Mutating a nanobody against a Flavobacteriales acyl carrier protein

Target, an acyl carrier protein (possibly one domain of it) from unclassified Flavobacteriales: MEGLFQQIQELMREVFENKQLIITNETSAKEIAEWNSLNHVLFIAAIEKKFNVSFTLDEMISFANVGDIVTCLKTKI

Starting nanobody: QVQLQESGGGLVQAGGSLRLSCAASGRTSKYYPMGWFRQAPGKEREFVAAITGNGRTTKYVDSVKGRFTISRDNSKNTVYLEMNSLKPEDTAVYYCGAEVYDYSGGGGKTNHIYWGQGTQVTVSS

Backbone model:
Amino acid sequence: MEGLFQQIQELMREVFENKQLIITNETSAKEIAEWNSLNHVLFIAAIEKKFNVSFTLDEMISFANVGDIVTCLKTKI
Amino acid sequence: QVQLQESGGGLVQAGGSLRLSCAASGRTSKYYPMGWFRQAPGKEREFVAAITGNGRTTKYVDSVKGRFTISRDNSKNTVYLEMNSLKPEDTAVYYCGAEVYDYSGGGGKTNHIYWGQGTQVTVSS
């Protein structure tokens, strides 16, 4: 079983170059120093590439936490 | 604490190519995410492309996909934008930016984008 959540965690670790990251659905940018504006865009791009999906600009700016991203991703896969 | 210097702009005919460089100096113990932005007269600065610190993930605005390539050489602390099939609408001042993440002491943190001075790209029809 491949956990969608685990795959998102691995992508975040890769993009933010922080192998120690542990996330929950409530994890947001305010807890993670590496989660800045450019890394947000790059993290979303990594998800888009991994799952072959697209997020709209409105979706990208609406995400408050990892849970929002995962929920939105589920609607597209 | 990060200084950025763009180069490589100029005048080129439509369909031509240019390669922009952005050399970063200052704190070098970590490679930050970097991007290219552009601003045409009378318009807001717009995102063009970004690259992760390790260089493995990139993002482009739709209007440049397939024509522009962002890359980096961390041994030179330099980010590049290779621009091919240039169009008059690509005319703008191009800026590189580095977004340093910083947790200052006390009750606050700020994320800062450090900008270069910009380099002009002019594409004539």
């Amino acid at each position: 079983m491949e956990g969608l959540f685990q795959q998102i965690q691995e992508l975040m670790r890769e993009v933010f170059e922080n192998k120690q990251l542990i996330i929950t659905n409530e994890t947001s940018a305010k807890e993670i120093a590496e989660w800045n504006s450019l890394n947000h865009v790059l993290f979303i791009a990594a998800i888009e590439k991994k799952f072959n999906v697209s997020f709209t600009l409105d979706e990208m700016i609406s995400f408050a936490n990892v849970g929002d991203i995962v929920t939105c991703l589920k609607t597209k896969i | 604490q990060v200084q950025l210097q763009e180069s490589g702009g100029g005048l080129v005919q439509a369909g031509g190519s240019l390669r922009l460089s952005c050399a970063a100096s200052g704190r070098t113990s970590k490679y930050y995410p970097m991007g290219w932005f552009r601003q045409a007269p009378g318009k807001e600065r717009e995102f063009v492309a970004a690259i992760t610190g390790n260089g493995r993930t990139t993002k482009y605005v739709d209007s440049v996909k397939g024509r522009f390539t962002i890359s980096r050489d961390n041994s030179k602390n330099t980010v590049y934008l290779e621009m091919n099939s240039l169009k008059p609408e690509d005319t703008a001042v191009y800026y590189c930016g580095a977004e340093v993440y910083d947790y200052s002491g006390g009750g606050g943190k700020t994320n800062h984008i450090y900008w270069g001075q910009g380099t002009q790209v002019t594409v004539s029809s």

The site centred on a helical surface of the target bearing the hydrophobic Leu38, Leu42, Ala45 and Ala46. Around it lay the acidic Glu14, Glu17 and Glu48, and a target loop carrying Ala33, Glu34 and Asn36, which led into a helix beginning at Ser37. The nanobody met this site with all three of its binding loops, CDR1, CDR2 and CDR3.

All structures and binding effects described here were computed, and none was measured. Residues are numbered sequentially along each chain, without an antibody numbering scheme. Each step mutated the parent sequence, meaning the best design up to that point.

Step 1. In p.Tyr31Gln/p.Pro33Asn/p.Gly97Met, the best-connected residue replaced was CDR1 Pro33, which rested on target Leu38 and Asn39. CDR1 Tyr31 only grazed target Glu17, as CDR3 Gly97 did Leu38. The variant was expected to be a much weaker binder and was dropped. It could not be placed reliably on the target. Losing proline's packing or crowding the glycine site might explain this, but the mutations were not separated.

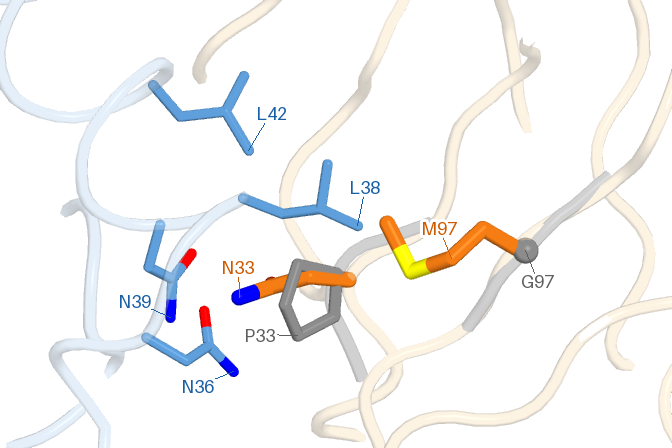
Close-up of p.Pro33Asn/p.Gly97Met laid onto the parent's pose, with old side chains gray, new ones orange, and target Asn36, Leu38, Asn39 and Leu42 blue. Throughout, dashed lines are the polar contacts of just the one model drawn; only those that persist from model to model count as bonds in the text.

Step 2. The mutations p.Tyr31Pro/p.Thr57Val/p.Tyr101Val spanned all three loops. Binder Tyr31 brushed target Glu17, Thr57 lay against target Leu42 and Ala46, and Tyr101 against target Ala33 and Glu34. The result was expected to be a much stronger binder and became the parent sequence. The new residues kept the same partners, while binder Lys30 gained a hydrogen bond to the target Glu17 backbone and binder Arg56 lost its salt bridge to Glu14. Valine has a methyl where threonine has a hydroxyl, which plausibly suited the nonpolar Leu42 patch, although no single mutation could be credited.

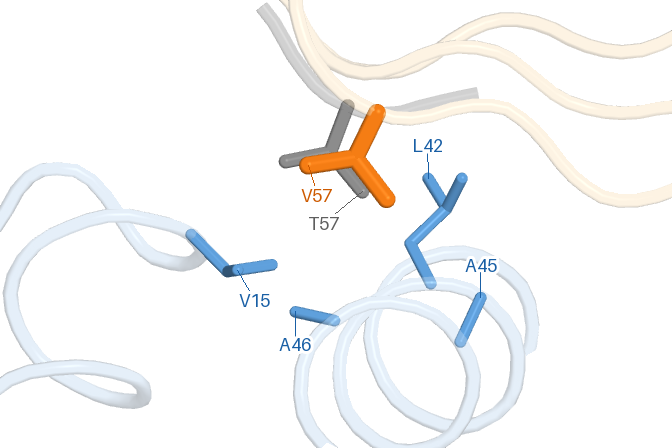
The p.Thr57Val mutation beside target Val15, Leu42, Ala45 and Ala46.

Step 3. Next came p.Thr52Ser/p.Glu99Gln/p.Tyr103Arg. CDR2 Thr52 sat against target Leu42. In CDR3, Glu99 touched target Asn36 and Leu38 and hydrogen-bonded to the backbone of Ser37 and Leu38, while Tyr103 touched and hydrogen-bonded to target Glu34. A much weaker binder was expected, so the parent sequence stayed. Without a dependable model of the complex, the loss could not be traced to any contact.

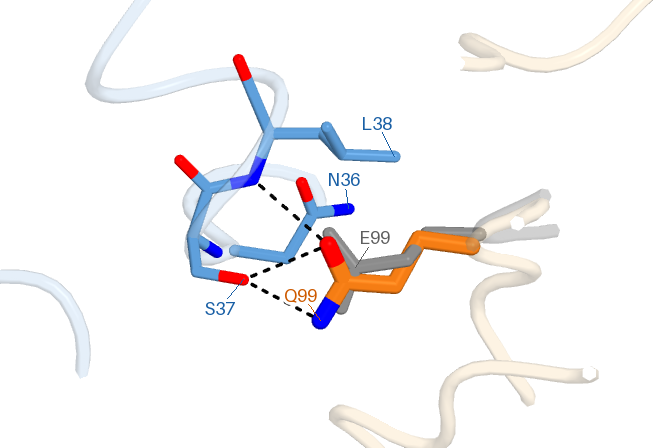
The p.Glu99Gln mutation with target Asn36, Ser37 and Leu38.

Step 4. The single mutation p.Asn54Ser shortened a CDR2 residue whose backbone hydrogen-bonded to target Glu17. This variant was expected to be a stronger binder and was carried forward. Serine preserved that bond, and binder Pro31 now packed against Glu17. The smaller side chain may have let CDR1 and CDR2 settle more closely around the glutamate.

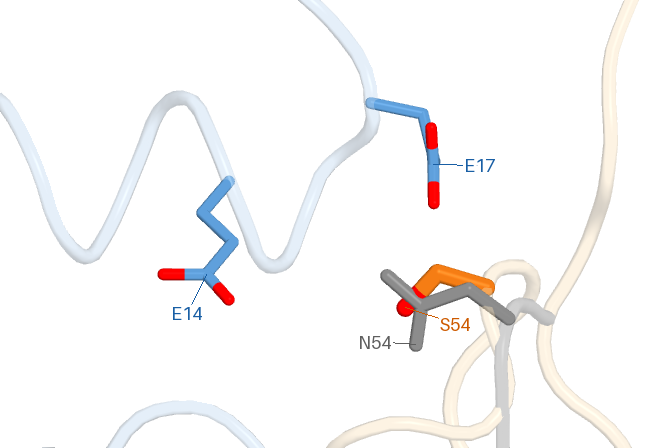
The p.Asn54Ser mutation near target Glu14 and Glu17.

Step 5. Here p.Glu99Gln was made alone. Binder Glu99 lay against target Asn36, Ser37 and Leu38, hydrogen-bonding to the backbone of the latter two. The variant was expected to be a weaker binder and was set aside. Glutamine no longer packed against Ser37, but it kept the backbone bonds and added a hydrogen bond to that residue. Charge probably made the difference: the start of a helix exposes backbone NH groups and carries a partial positive charge, which suits a carboxylate better than a neutral amide.

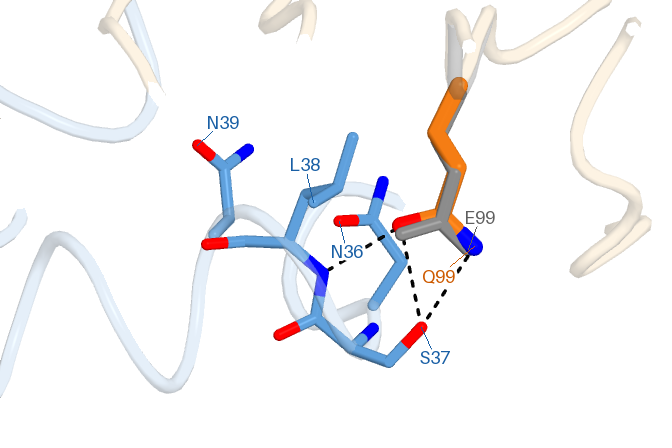
The p.Glu99Gln mutation among target Asn36, Ser37, Leu38 and Asn39.

Step 6. The set p.Met34Val/p.Gly35Leu/p.Ile51Tyr altered residues with only glancing contacts, CDR1 Met34 and Gly35 with target Leu38, and CDR2 Ile51 with target Leu42. It was expected to give a much weaker binder and was not kept. No reliable bound arrangement emerged. These positions usually lie in or beside a nanobody's core, so the mutations may have disturbed the support beneath the loops.

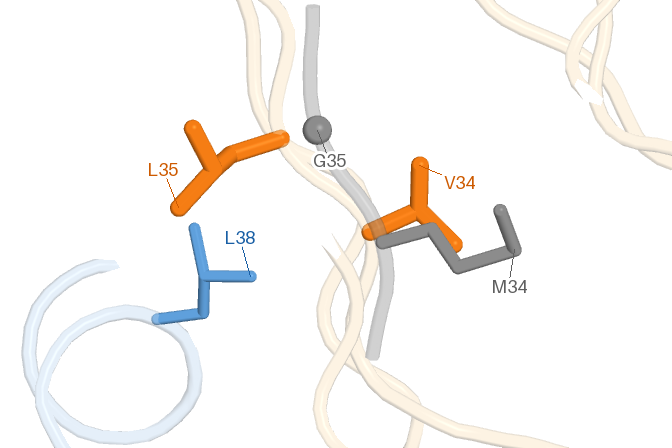
The p.Gly35Leu/p.Met34Val mutations laid onto the parent's pose, with target Leu38.

Step 7. With p.Glu99Val, a short nonpolar side chain replaced the CDR3 glutamate that touched target Asn36 and bonded to the Ser37 and Leu38 backbone. The expectation was a much weaker binder, and the parent sequence stood. Valine still touched Asn36 and Leu38 but lost the hydrogen bonds, probably leaving the target's backbone without a polar partner. Binder Asn111 also traded its contact with Asn36 for a hydrogen bond to the target Ala33 backbone.

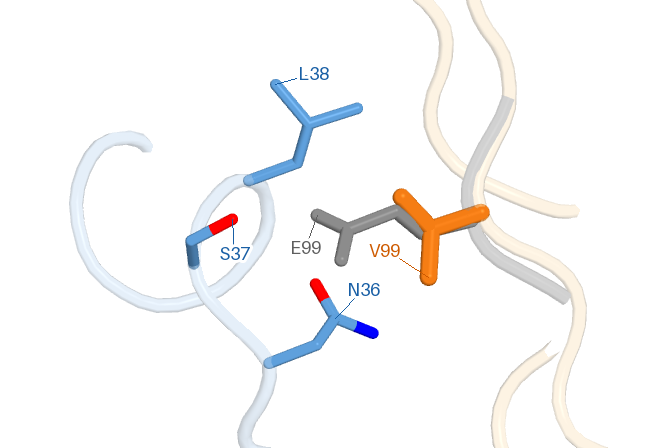
The p.Glu99Val mutation beside target Asn36, Ser37 and Leu38.

Step 8. Before p.Pro31Lys/p.Arg56Tyr/p.Glu99His, binder Pro31 rested on target Glu17, Arg56 again formed a salt bridge with target Glu14, and Glu99 held the backbone of target Ser37 and Leu38. The variant, expected to be a much weaker binder, was discarded. Its placement on the target was uncertain. Removing Glu99 had already proved costly and likely contributed, though the other mutations may have too.

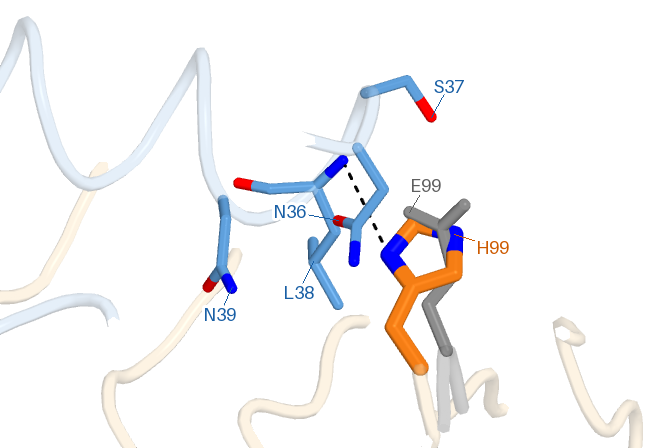
The p.Glu99His mutation with target Asn36, Ser37, Leu38 and Asn39.

Step 9. The combination p.Gly35Tyr/p.Ile51Val/p.Ser54Gly changed CDR1 and CDR2. Binder Gly35 and Ile51 skimmed target Leu38 and Leu42, respectively, and the Ser54 backbone bonded to target Glu17. This was expected to be a much weaker binder and was dropped. No trustworthy complex was obtained. As in step 6, a bulky residue replaced Gly35, which suggested a lack of room there without isolating the cause.

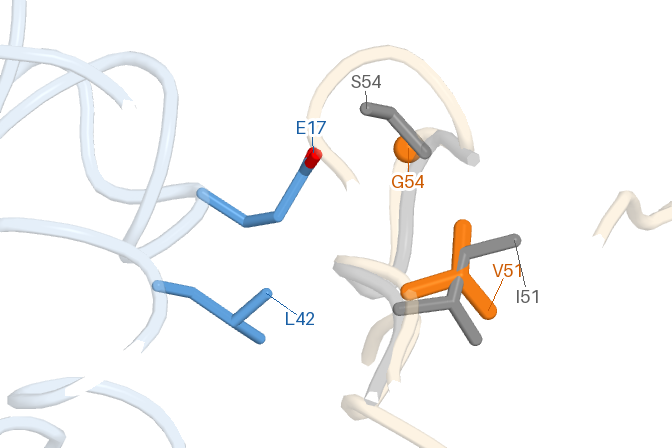
The p.Ser54Gly/p.Ile51Val mutations with target Glu17 and Leu42.

Step 10. The mutation p.Ile51Gly removed a CDR2 side chain from a position that scarcely reached target Leu42. A much weaker binder was expected, and isoleucine was retained. Glycine made the same marginal contact, so the contacts did not explain the result. Isoleucine probably anchored CDR2 in the nanobody's core, where glycine would leave a cavity and loosen the backbone.

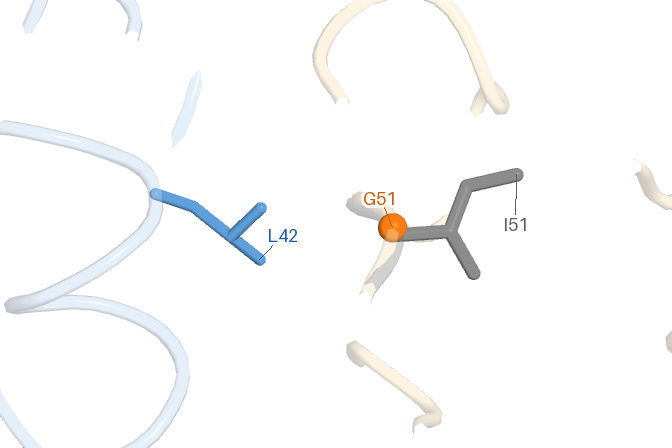
The p.Ile51Gly mutation near target Leu42.

Step 11. In p.Thr52Ser, the CDR2 threonine lying against target Leu42 lost a methyl group. The variant was expected to be a stronger binder and became the parent sequence. Serine only brushed target Val15 and Leu42, so added packing was not the explanation; perhaps the unbranched side chain eased a tight fit. The same mutation had been part of step 3, showing that an unfavorable combination can conceal a useful change.

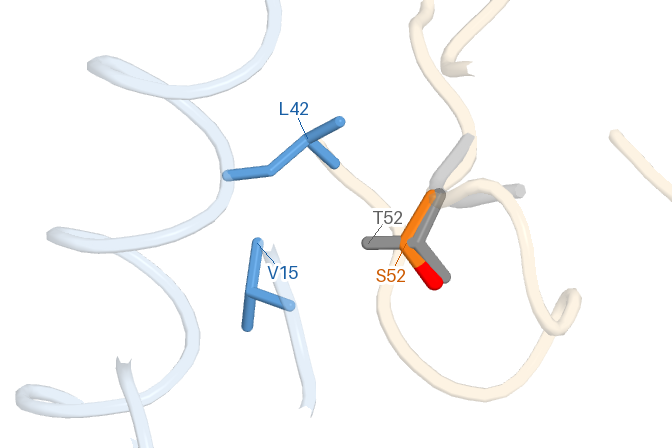
The p.Thr52Ser mutation beside target Val15 and Leu42.

Step 12. The mutation p.Gly53Asn added a side chain where CDR2 lightly touched target Glu17. It was expected to make a much weaker binder and was not adopted. Asparagine packed against Glu17 and hydrogen-bonded to it, but binder Lys30 lost its hold on that residue and binder Val101 lost contact with target Glu34. New packing by binder Lys59 and Tyr103 did not compensate. The added side chain seemed to displace a better arrangement around Glu17.

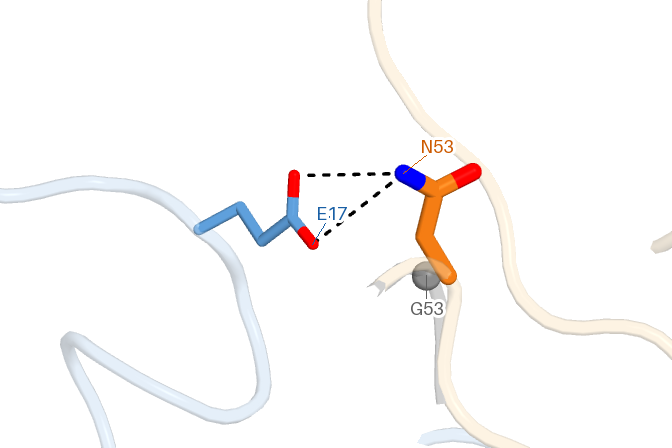
The p.Gly53Asn mutation with target Glu17.

Step 13. With p.Glu99Leu, a hydrophobic residue of similar size replaced the CDR3 glutamate that contacted target Asn36 and bonded to the Ser37 and Leu38 backbone. The variant was expected to be a much weaker binder, leaving the parent sequence unchanged. It had no convincing bound position. Like valine, leucine has no side-chain hydrogen bond acceptor, which was the likely problem.

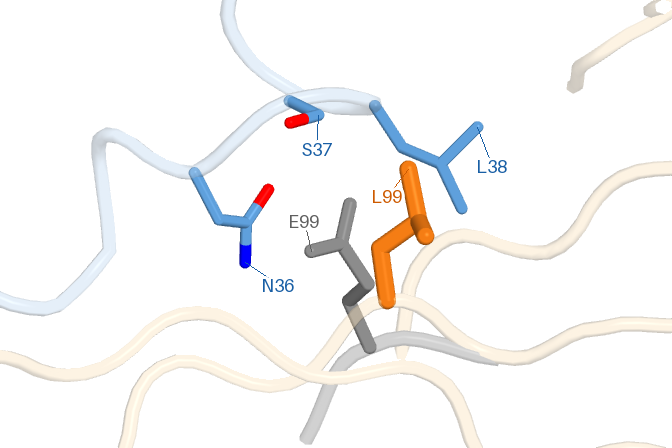
The p.Glu99Leu mutation laid onto the parent's pose, with target Asn36, Ser37 and Leu38.

Step 14. The mutation p.Ser54Ala took the hydroxyl from the CDR2 residue whose backbone bonded to target Glu17. An about equally strong binder was expected, and serine stayed. Alanine kept the bond, although binder Arg56 stopped packing against target Glu14. The hydroxyl thus appeared dispensable, as would suit a contact made through the main chain.

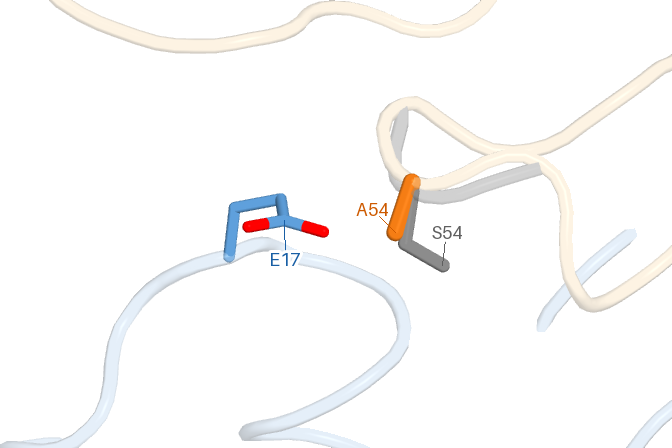
The p.Ser54Ala mutation beside target Glu17.

Step 15. In p.Glu99Asn, a shorter, neutral amide replaced the CDR3 carboxylate bonded to the backbone of target Ser37 and Leu38. This was expected to be a weaker binder and was set aside. Asparagine still touched target Asn36 and Leu38 but bonded only to the Leu38 backbone. Binder Asn111 lost its hydrogen bond to Asn36, while gains elsewhere included a salt bridge from binder Lys59 to target Glu48. Retaining some hydrogen bonding may explain why both amides cost less than valine or leucine.

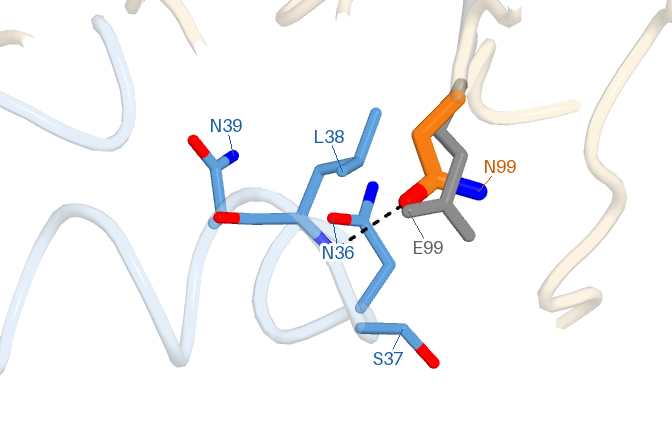
The p.Glu99Asn mutation among target Asn36, Ser37, Leu38 and Asn39.

Step 16. The mutation p.Ala98Ile enlarged a CDR3 residue with no persistent target contact. The expectation was a much weaker binder, so alanine remained. Isoleucine made no lasting contact either, yet binder Lys30 and Pro31 both let go of target Glu17, while binder Lys59, Glu99 and Tyr103 gained contacts. Extra bulk within the nanobody may have shifted CDR1.

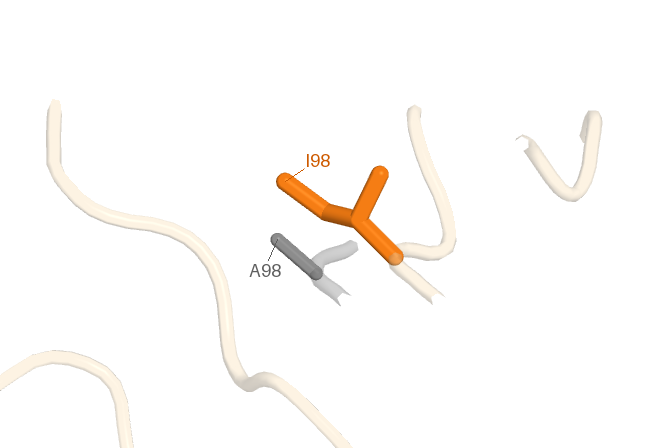
The p.Ala98Ile mutation, with no target residue near enough to draw.

Step 17. In p.Ser54Asn/p.Glu99Leu/p.Ile113Asp, the binder residues replaced were Ser54, bonded through its backbone to target Glu17; Glu99, bonded to the target Ser37 and Leu38 backbone; and CDR3 Ile113, which had no stable target contact. The variant was expected to be a much weaker binder and was dropped. Asn54 added contacts with Glu17, but binder Lys30 and Pro31 stopped packing there, and Lys30 lost its salt bridge to target Glu34. Binder Lys59 gained one to target Glu48, and Asp113 stayed off the target. Leu99 kept the packing without the hydrogen bonds, a likely contributor given step 13.

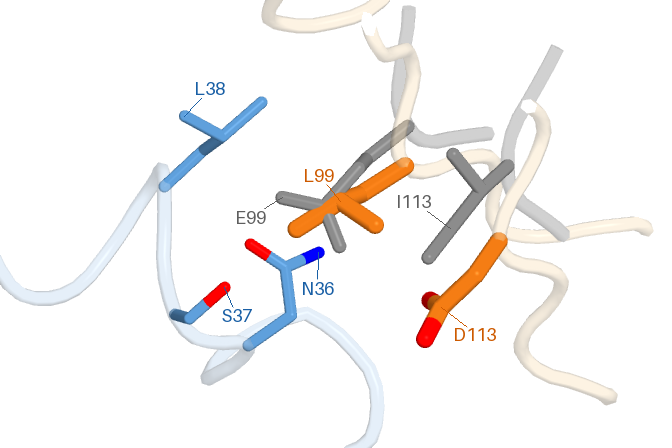
The p.Glu99Leu/p.Ile113Asp mutations with target Asn36, Ser37 and Leu38.

The best design was the parent sequence from step 11, carrying p.Tyr31Pro/p.Thr52Ser/p.Asn54Ser/p.Thr57Val/p.Tyr101Val. It was expected to be a much stronger binder than the starting nanobody, and its interface was predicted with confidence.

Final nanobody: QVQLQESGGGLVQAGGSLRLSCAASGRTSKPYPMGWFRQAPGKEREFVAAISGSGRVTKYVDSVKGRFTISRDNSKNTVYLEMNSLKPEDTAVYYCGAEVVDYSGGGGKTNHIYWGQGTQVTVSS

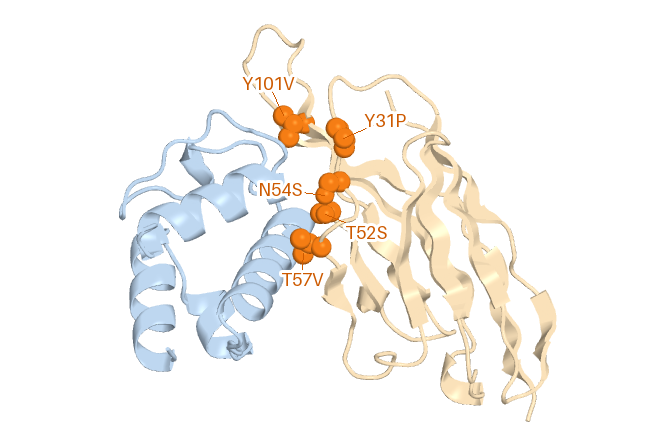
The whole final complex, with the target pale blue, the binder pale orange, and side chains that differ from the start as orange spheres.

Against this target, the predictions most clearly favored glutamate at binder position 99, accepting hydrogen bonds from the backbone of target Ser37 and Leu38. Amides were poorer substitutes, and hydrophobic residues much poorer. Over target Leu38, Leu42 and Ala46, the favored design placed the compact nonpolar Pro33, Ala50 and Val57, although none was tested alone. Beside them, serine was preferred to threonine at binder position 52.

Around target Glu17, the predictions favored keeping the binder's CDR2 small, with Gly53 and either serine or alanine at 54, while its Lys30 and Pro31 packed against the glutamate. At the acidic rim, binder Lys30 and Arg56 formed salt bridges with target Glu34 and Glu14, respectively, and binder Val101, Tyr103, Lys109 and Asn111 covered the target loop from Ala33 to Asn36.

The predictions argued against removing the binder's Glu99 carboxylate, stripping the Ile51 side chain, or enlarging Gly53, Ala98 and, less certainly, Gly35. Residues that hardly met the target could still matter greatly, and a new contact did not by itself make for stronger predicted binding.